# Designing a nanobody against an Actinomycetes DUF4258 protein

An arginine on one strand of the target, a DUF4258 domain-containing protein from Actinomycetes, meets the starting nanobody in three ways: through a hydrogen bond, a salt bridge and contact with a phenylalanine. Nearby lies a helix that mixes hydrophobic and charged side chains.

Target sequence: MADDAYNFTDQTYEYLAKAGMAPLAVTDVLHGSPTVRRHIGSSLQIAGQDRTGVWLVVALVEGANDDEYTVTGARYLDDSELEIITRLIGKEER

Starting nanobody: EVQLVESGGGLVQAGGSLRLSCVASGIDVSGSLLAWYRQPPGNERDWVATIYKSTINYADSVKGRFTVSRDNAKNTLYLQMNSLEPEDTATYYCWDFFSNIWGQGTLVTVSS

The two are predicted to dock like this:
Amino acid sequence: MADDAYNFTDQTYEYLAKAGMAPLAVTDVLHGSPTVRRHIGSSLQIAGQDRTGVWLVVALVEGANDDEYTVTGARYLDDSELEIITRLIGKEER
Amino acid sequence: EVQLVESGGGLVQAGGSLRLSCVASGIDVSGSLLAWYRQPPGNERDWVATIYKSTINYADSVKGRFTVSRDNAKNTLYLQMNSLEPEDTATYYCWDFFSNIWGQGTLVTVSS
Repeated sequence: MADDAYNFTDQTYEYLAKAGMAPLAVTDVLHGSPTVRRHIGSSLQIAGQDRTGVWLVVALVEGANDDEYTVTGARYLDDSELEIITRLIGKEER
Repeated sequence: EVQLVESGGGLVQAGGSLRLSCVASGIDVSGSLLAWYRQPPGNERDWVATIYKSTINYADSVKGRFTVSRDNAKNTLYLQMNSLEPEDTATYYCWDFFSNIWGQGTLVTVSS
């Protein structure tokens, strides 16, 4: 969302490095569209694409304020996840 | 921890109906991207339907016959299957996108 603040901590950068994930790819997802989102309590998960079109899921937790989130991790989608997200947004072939 | 439990499968004659249930825990069905899949005996798993918020998509083979719905108070996803055909015989699974968790499946057998 345009009003959200996304915090990257030292631990965030460590997790991303272990996952082989560039922080820029995560930033692309957080500020891009289309996205698919799910809240569970204070946890938020966002599926979106980096600037090269590669899909990933970003994991976040709520901070002290409602509009503040800390990035806790990210992962790439597997084949099943890619199939579903493609069908959902209607981009199989147009 | 996310758990999905399917039920409602059984034996039914062609032309009949069944309603499958998928009871979720660890997630809320209302805010989740969920899907129904089916695996016919000896075949690969096939996509059936997807639901996310107000958007529901169906495989062409089931459009007009199957309906997805949910009951948020019971945290349950449903698959209403009408005008069943022998080709609908399969184990039906529900699946949660963000956790990548599958249920154990429920067997539907449609006899002619």

That arginine is target Arg38, and its binder partners are Ser32 in CDR1 and Asp96 and Phe98 in CDR3. The target helix presents Ile84 and Leu88, which all three CDR loops and part of the binder framework help to cover. Numbering runs sequentially along each chain, without an antibody scheme, and every mutation is in the binder. All structures and binding outcomes here are computer predictions, not measurements.

1. Problem: What does Y52T in CDR2 do to the starting design? Solution: Predicted affinity falls sharply. Binder Tyr52 rests against target Val36 and Leu88 and hydrogen bonds to the backbone of target Arg37, linking strand and helix. With threonine, the nanobody cannot be placed reliably, so there are no new contacts to read. The small side chain probably cannot span the same gap. Tyrosine stays.

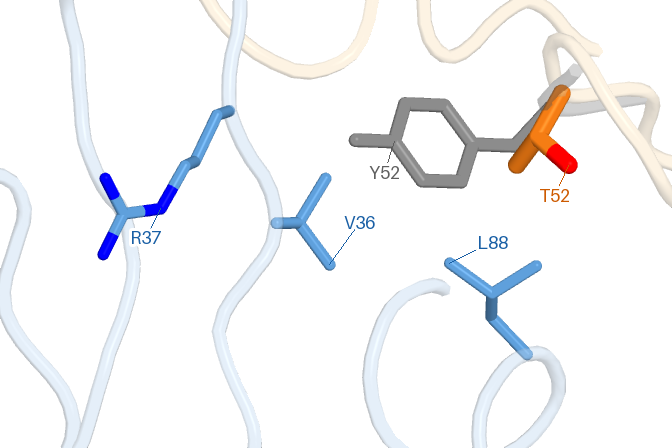
Y52T laid onto the earlier pose near target Val36, Arg37 and Leu88, with the old side chain gray, the new one orange and target residues blue. The close-ups each come from a single predicted structure, whose polar contacts are dashed; the text goes by what most predictions agree on, which may be fewer bonds.

2. Problem: How does Y52F fare at the same position? Solution: It is predicted to be harmless, with no clear gain. Phenylalanine gives up the hydrogen bond to target Arg37 but still covers Val36 and Leu88. Together with the threonine result, this suggests that the ring matters more than the hydroxyl. The starting sequence remains the best design so far.

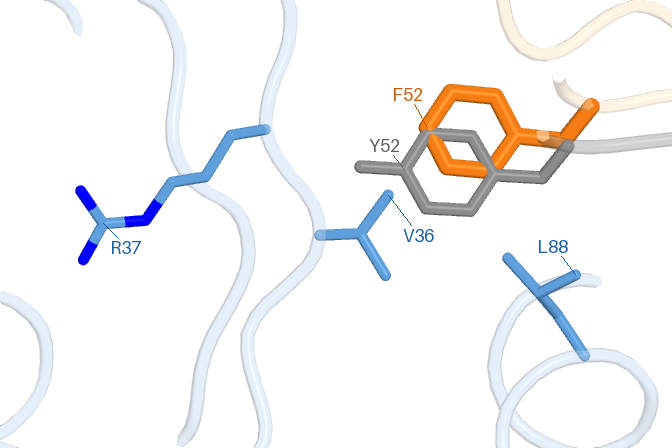
Y52F beside target Val36, Arg37 and Leu88.

3. Problem: What follows from N57F in CDR2 together with F98S in CDR3? Solution: The pair is predicted to destabilize the complex greatly. Binder Asn57 only grazes target Arg87 and Leu88, whereas binder Phe98 nestles among target Val36, Arg37, Arg38, Gln45, Ala47 and Val57. The candidate has no dependable modelled arrangement. Losing that well-surrounded ring is a plausible cause, but the two effects cannot be separated. Neither mutation is kept.

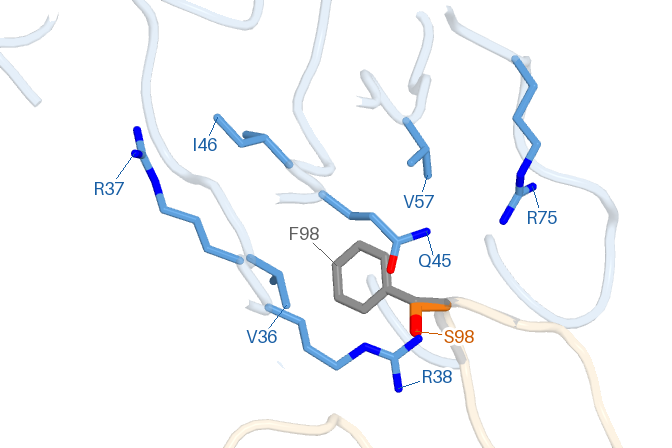
F98S laid onto the earlier pose, with target Val36, Arg37, Arg38, Gln45 and Val57.

4. Problem: How does a candidate with G31S in CDR1 and F97K in CDR3 compare? Solution: Predicted affinity falls steeply, and both are dropped. Binder Gly31 lightly brushes target Arg37 and Arg38, while binder Phe97 occupies a mostly hydrophobic patch formed by target Ala47, Leu77, Glu81, Ile84 and Ile85. Burying a lysine charge there could be costly, although the candidate's placement is uncertain and the serine may contribute.

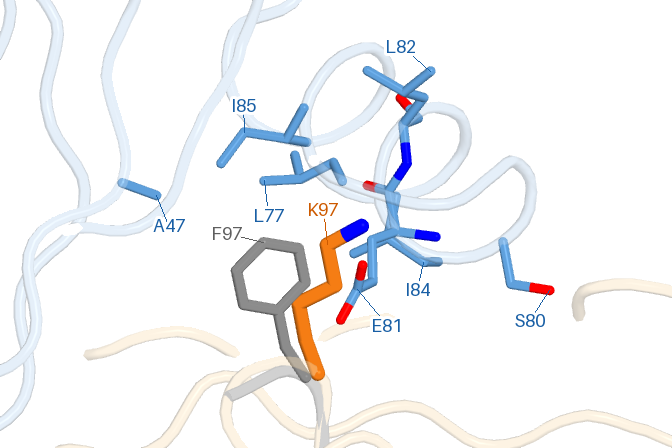
F97K laid onto the earlier pose, with target Ala47, Leu77, Glu81, Ile84 and Ile85.

5. Problem: What is the effect of N57D in CDR2? Solution: Predicted affinity rises. Where asparagine only skims the target helix, the similarly sized aspartate lies against target Lys91 and forms a salt bridge with it. Binder Thr55 also gains contact with that lysine, while binder Tyr37 loses its hydrogen bond to target Glu83. The new charge pair likely explains the gain, and this becomes the best design so far.

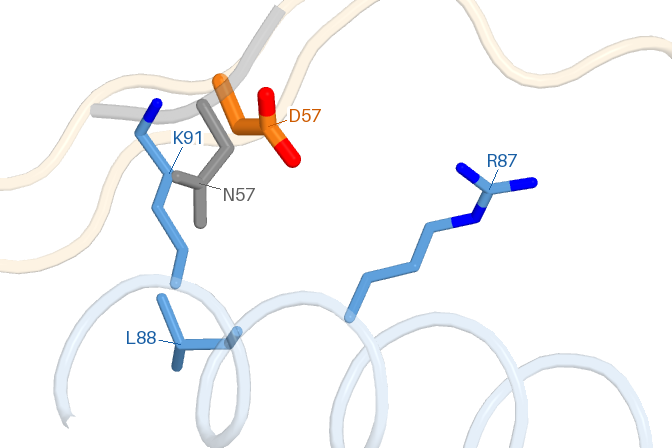
N57D beside target Arg87, Leu88 and Lys91.

6. Problem: What happens with N100R in CDR3? Solution: It is predicted to stabilize the complex and is carried forward. Asparagine hydrogen bonds to target Asp78 and touches Glu81; arginine instead lies against target Arg75, despite their like charges. Binder Leu33 gains contact with target Val36, and binder Tyr58 gains a backbone hydrogen bond to target Arg87. However, the salt bridge to target Lys91 and the backbone hydrogen bond from binder Phe98 to target Arg75 disappear. Added packing may outweigh these losses and the repulsion.

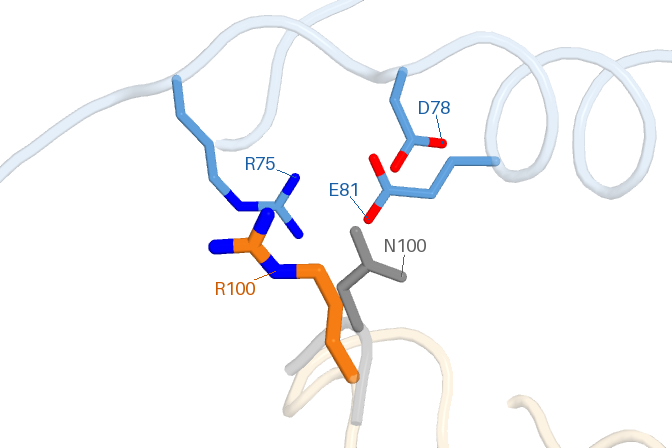
N100R beside target Arg75, Asp78 and Glu81.

7. Problem: What do D28T in CDR1 and T50I in CDR2 do together? Solution: The pair is predicted to be helpful, and both join the best design so far. Binder Ile50 reaches target Ile84, Arg87 and Leu88, where threonine meets only Ile84. Binder Thr28 brushes target Ile40, where aspartate has no steady partner. Binder Asp57 switches its salt bridge from target Arg87 back to Lys91, and binder Tyr37 regains its hydrogen bond as Tyr58 loses its own. Fuller hydrophobic coverage of the helix is a reasonable explanation, but neither mutation is tested alone.

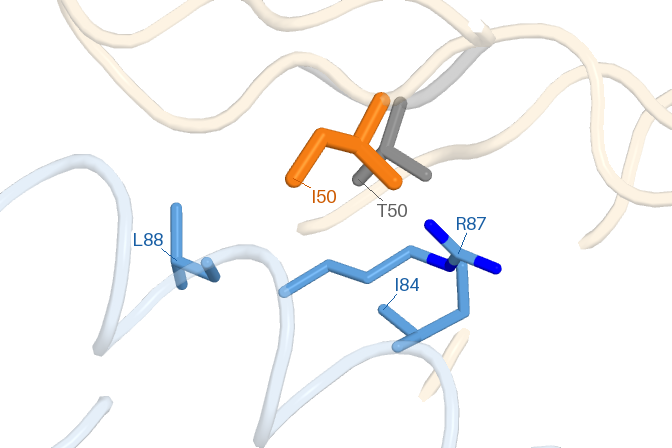
T50I beside target Ile84, Arg87 and Leu88.

8. Problem: How do D57E in CDR2 and S99I in CDR3 affect the design? Solution: They are predicted to be very harmful and are discarded. Binder Glu57 preserves the salt bridge to target Lys91, and binder Ile99, like serine, makes only glancing contact. Hydrogen bonds to target Glu83 and Glu92 are lost, and binder Asp46 comes close to the like charge of target Glu83. Although binder Arg100 gains a salt bridge to target Glu81, the overall fit along the helix may suffer.

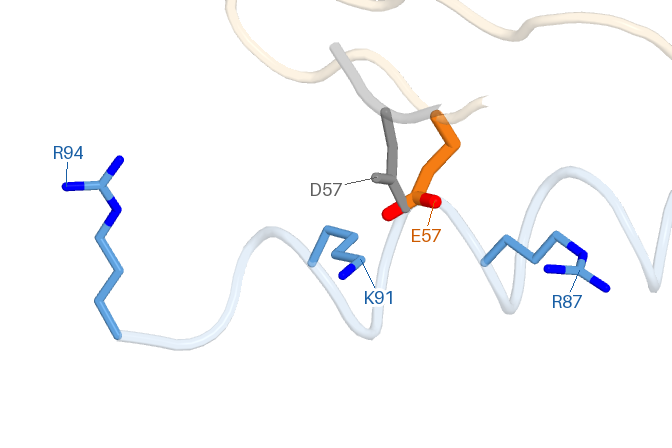
D57E beside target Arg87, Lys91 and Arg94.

9. Problem: What does R100V change in CDR3? Solution: Predicted affinity falls. Arginine lies against target Arg75 and Glu81, which valine scarcely reaches, and binder Leu33 loses contact with target Val36. The packing of a long side chain seems to be worth more here than relief from charge repulsion. Arginine is retained.

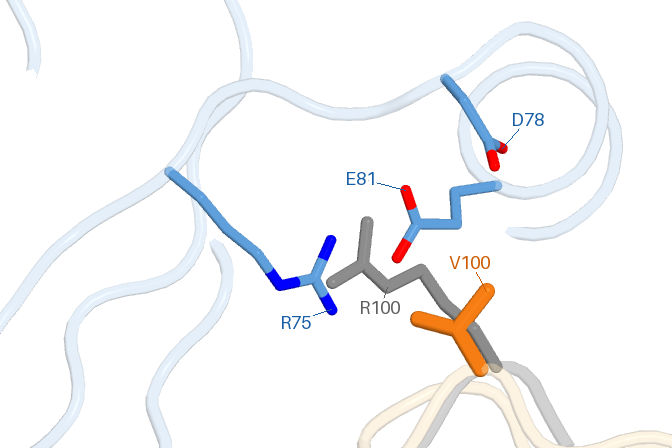
R100V beside target Arg75, Asp78 and Glu81.

10. Problem: What comes of combining G31T in CDR1 with T55I in CDR2? Solution: The combination is predicted to destabilize the complex and is set aside. Binder Ile55 still touches target Leu88, Lys91 and Glu92, but lacks the hydroxyl to hydrogen bond with that glutamate. Binder Thr31 adds no firm contact, and binder Leu33 parts from target Val36. The missing hydrogen bond may matter, though either mutation could be responsible.

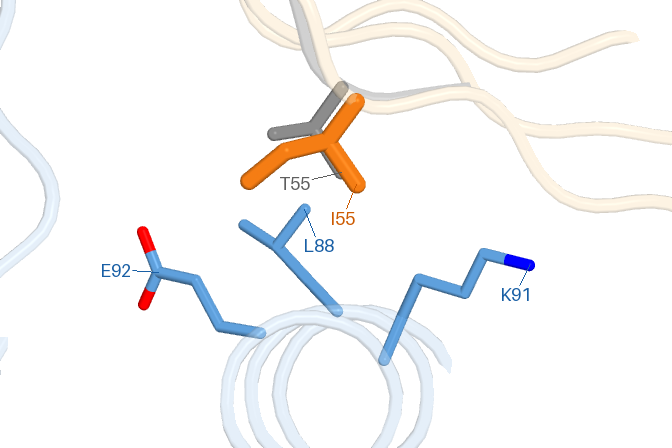
T55I beside target Leu88, Lys91 and Glu92.

11. Problem: How does the design respond to L33V in CDR1? Solution: The mutation is predicted to be harmful. Leucine touches target Val36, Ile84 and Leu88, while valine reaches only Leu88. Binder Ile50 also loses contact with target Arg87. Valine is hydrophobic too, but apparently too short to join strand and helix, so leucine stays.

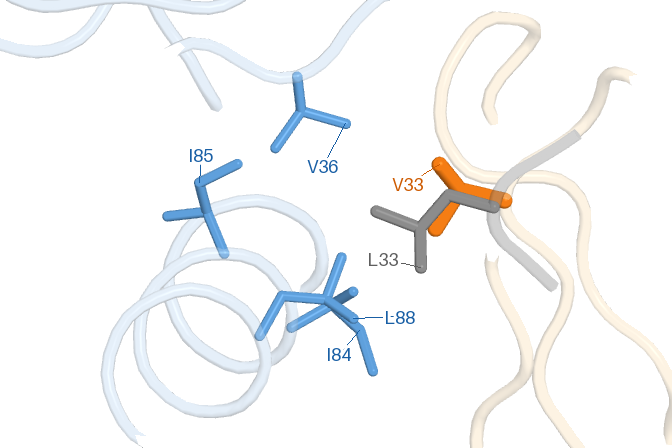
L33V beside target Val36, Ile84, Ile85 and Leu88.

12. Problem: What is the result of S32D in CDR1? Solution: Predicted affinity falls, and serine is kept. Aspartate replaces serine's hydrogen bond to target Arg38 with a salt bridge and closer packing, but binder Phe98 loses its backbone hydrogen bond to target Arg75. Since the target's Arg38 already pairs with binder Asp96, a second acid may not repay the cost of shedding its water.

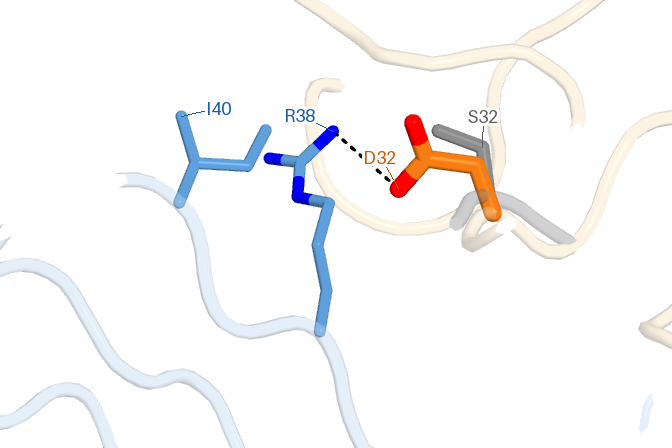
S32D beside target Arg38 and Ile40.

13. Problem: Where does G31W in CDR1 leave the design? Solution: It is predicted to destabilize the complex. Despite its size, tryptophan only skims target residues Arg37 through Ile40, adding little to glycine's faint contacts, and binder Leu33 loses target Val36. The bulk may disturb the loop without finding a pocket in return. Glycine remains.

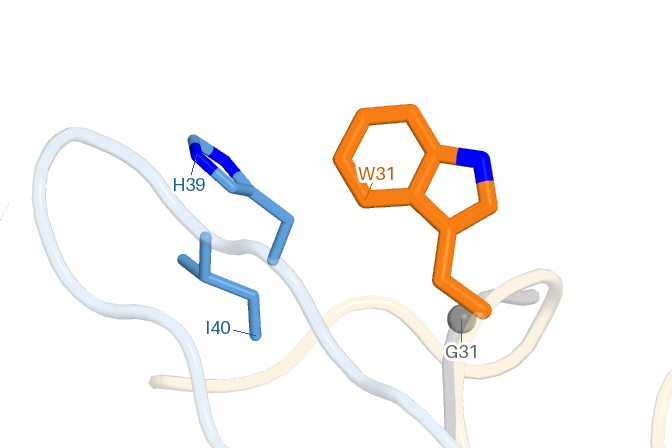
G31W beside target His39 and Ile40.

14. Problem: What happens when CDR3 carries both F97L and R100Y? Solution: Predicted affinity falls a long way, and neither is adopted. Binder Leu97 keeps target Glu81 and Ile85 and adds a backbone hydrogen bond to Arg75, but loses Ala47, Leu77 and Ile84. Binder Tyr100 trades contact with target Arg75 for a hydrogen bond to Asp78. Binder Leu33 also loses target Val36 and Ile84. The new polar contacts seem unable to replace the hydrophobic packing, though each mutation's share is unknown.

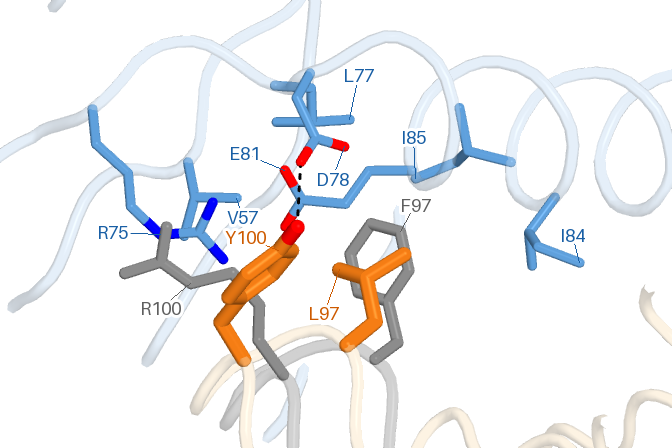
F97L and R100Y with target Arg75, Leu77, Asp78, Glu81, Ile84 and Ile85.

15. Problem: How does I27N in CDR1 turn out? Solution: This mutation is predicted to be harmful and is left behind. Isoleucine rests on target Ile40, whereas asparagine hardly touches it. Binder Leu33 loses target Val36, and hydrogen bonds to target Glu83 and Arg75 disappear. A hydrophobic contact here may help steady the wider interface.

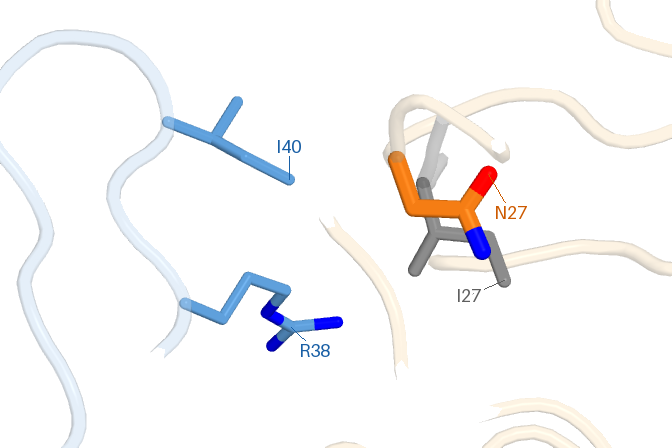
I27N beside target Arg38 and Ile40.

16. Problem: What does I50R do in CDR2? Solution: It is predicted to destabilize the complex severely. Arginine still meets target Ile84 and Leu88 but no longer Arg87, and binder Leu33 loses target Val36 and Leu88. A salt bridge from binder Arg100 to target Glu81 does not compensate. A long, positive side chain probably fits poorly on a hydrophobic patch bordered by another arginine. Isoleucine stays.

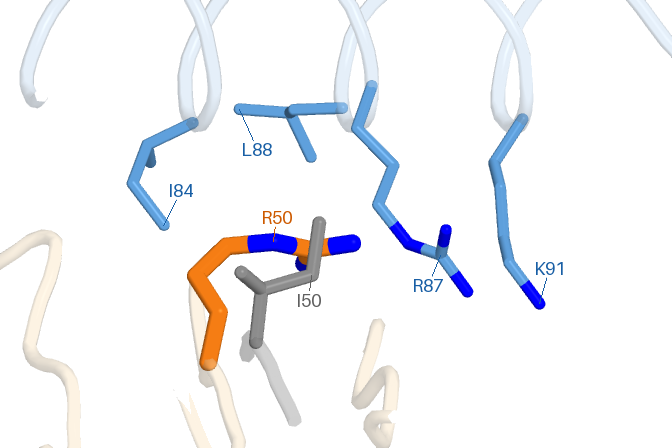
I50R beside target Ile84, Arg87, Leu88 and Lys91.

17. Problem: How does a candidate with G31D and L33I, both in CDR1, fare? Solution: Predicted affinity falls markedly, so both are dropped. Binder Asp31 merely grazes target Arg38. Binder Ile33 keeps target Val36 and Leu88 but loses Ile84, and binder Tyr37 loses its contacts with target Glu83 and Ile84. Isoleucine branches closer to the backbone than leucine, which could alter the fit, but the aspartate may also contribute.

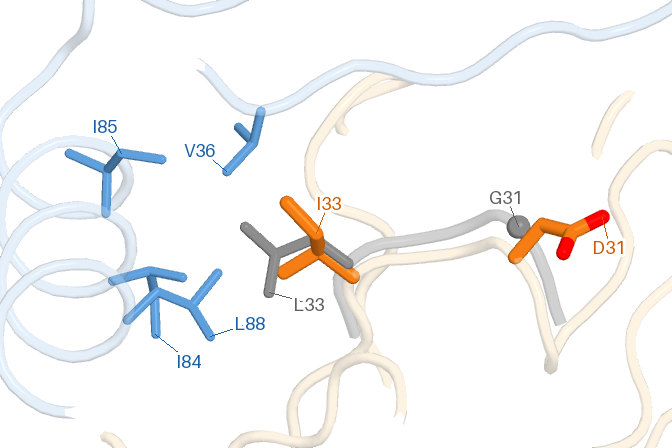
L33I and G31D with target Val36, Ile84, Ile85 and Leu88.

18. Problem: What is the effect of S99D in CDR3? Solution: Predicted affinity is essentially unchanged. Aspartate forms a salt bridge with target Arg38, which serine only brushes. Meanwhile, binder Leu33, Tyr37 and Trp95 lose their respective interactions with target Val36, Glu83 and Ser80. Gains and losses appear to cancel, and the mutation is not carried forward.

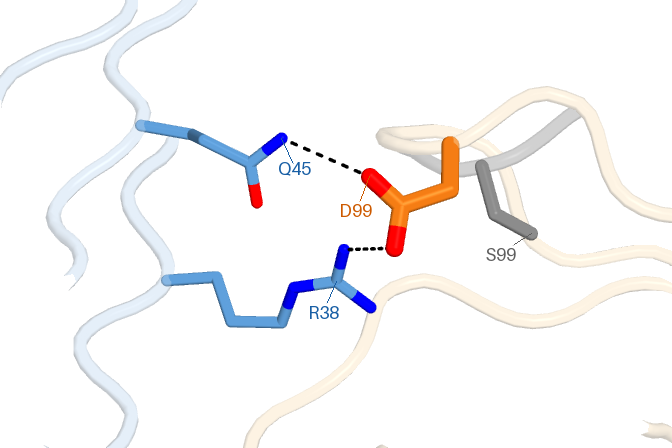
S99D beside target Arg38 and Gln45.

The best design overall is candidate 7, which carries D28T, T50I, N57D and N100R. Its predicted affinity is far above that of the starting nanobody, and its interface is modelled with confidence.

Final sequence: EVQLVESGGGLVQAGGSLRLSCVASGITVSGSLLAWYRQPPGNERDWVAIIYKSTIDYADSVKGRFTVSRDNAKNTLYLQMNSLEPEDTATYYCWDFFSRIWGQGTLVTVSS

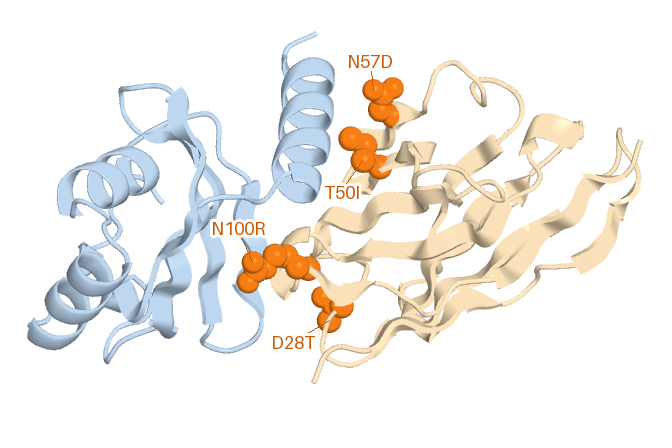
The whole final complex, with the target pale blue, the binder pale orange and side chains that differ from the start as orange spheres.

For this target, the predictions favor a hydrophobic core that joins the strands to the helix. Binder Phe98 covers the strands, Phe97 sits between target Ala47 and the helix, and binder Leu33 and an aromatic ring at position 52 link target Val36 to Leu88. Binder Tyr37, Trp47, Ile50 and Trp95 surround target Ile84, while binder Ile27 supplies a nonpolar partner for target Ile40.

Around this core, the predictions favor aspartate at binder position 57 facing target Lys91, and arginine at binder position 100 lying against target Arg75 and Glu81. The favored design also keeps binder Thr55 hydrogen bonded to target Glu92, and binder Ser32 and Asp96 paired with target Arg38.

The predictions argue against shrinking the core side chains, placing positive charges among them or replacing binder Gly31, although some of this evidence comes from paired mutations. Extra acids near target Arg38 bring no predicted benefit, so a new salt bridge should be weighed against the packing and hydrogen bonds lost elsewhere.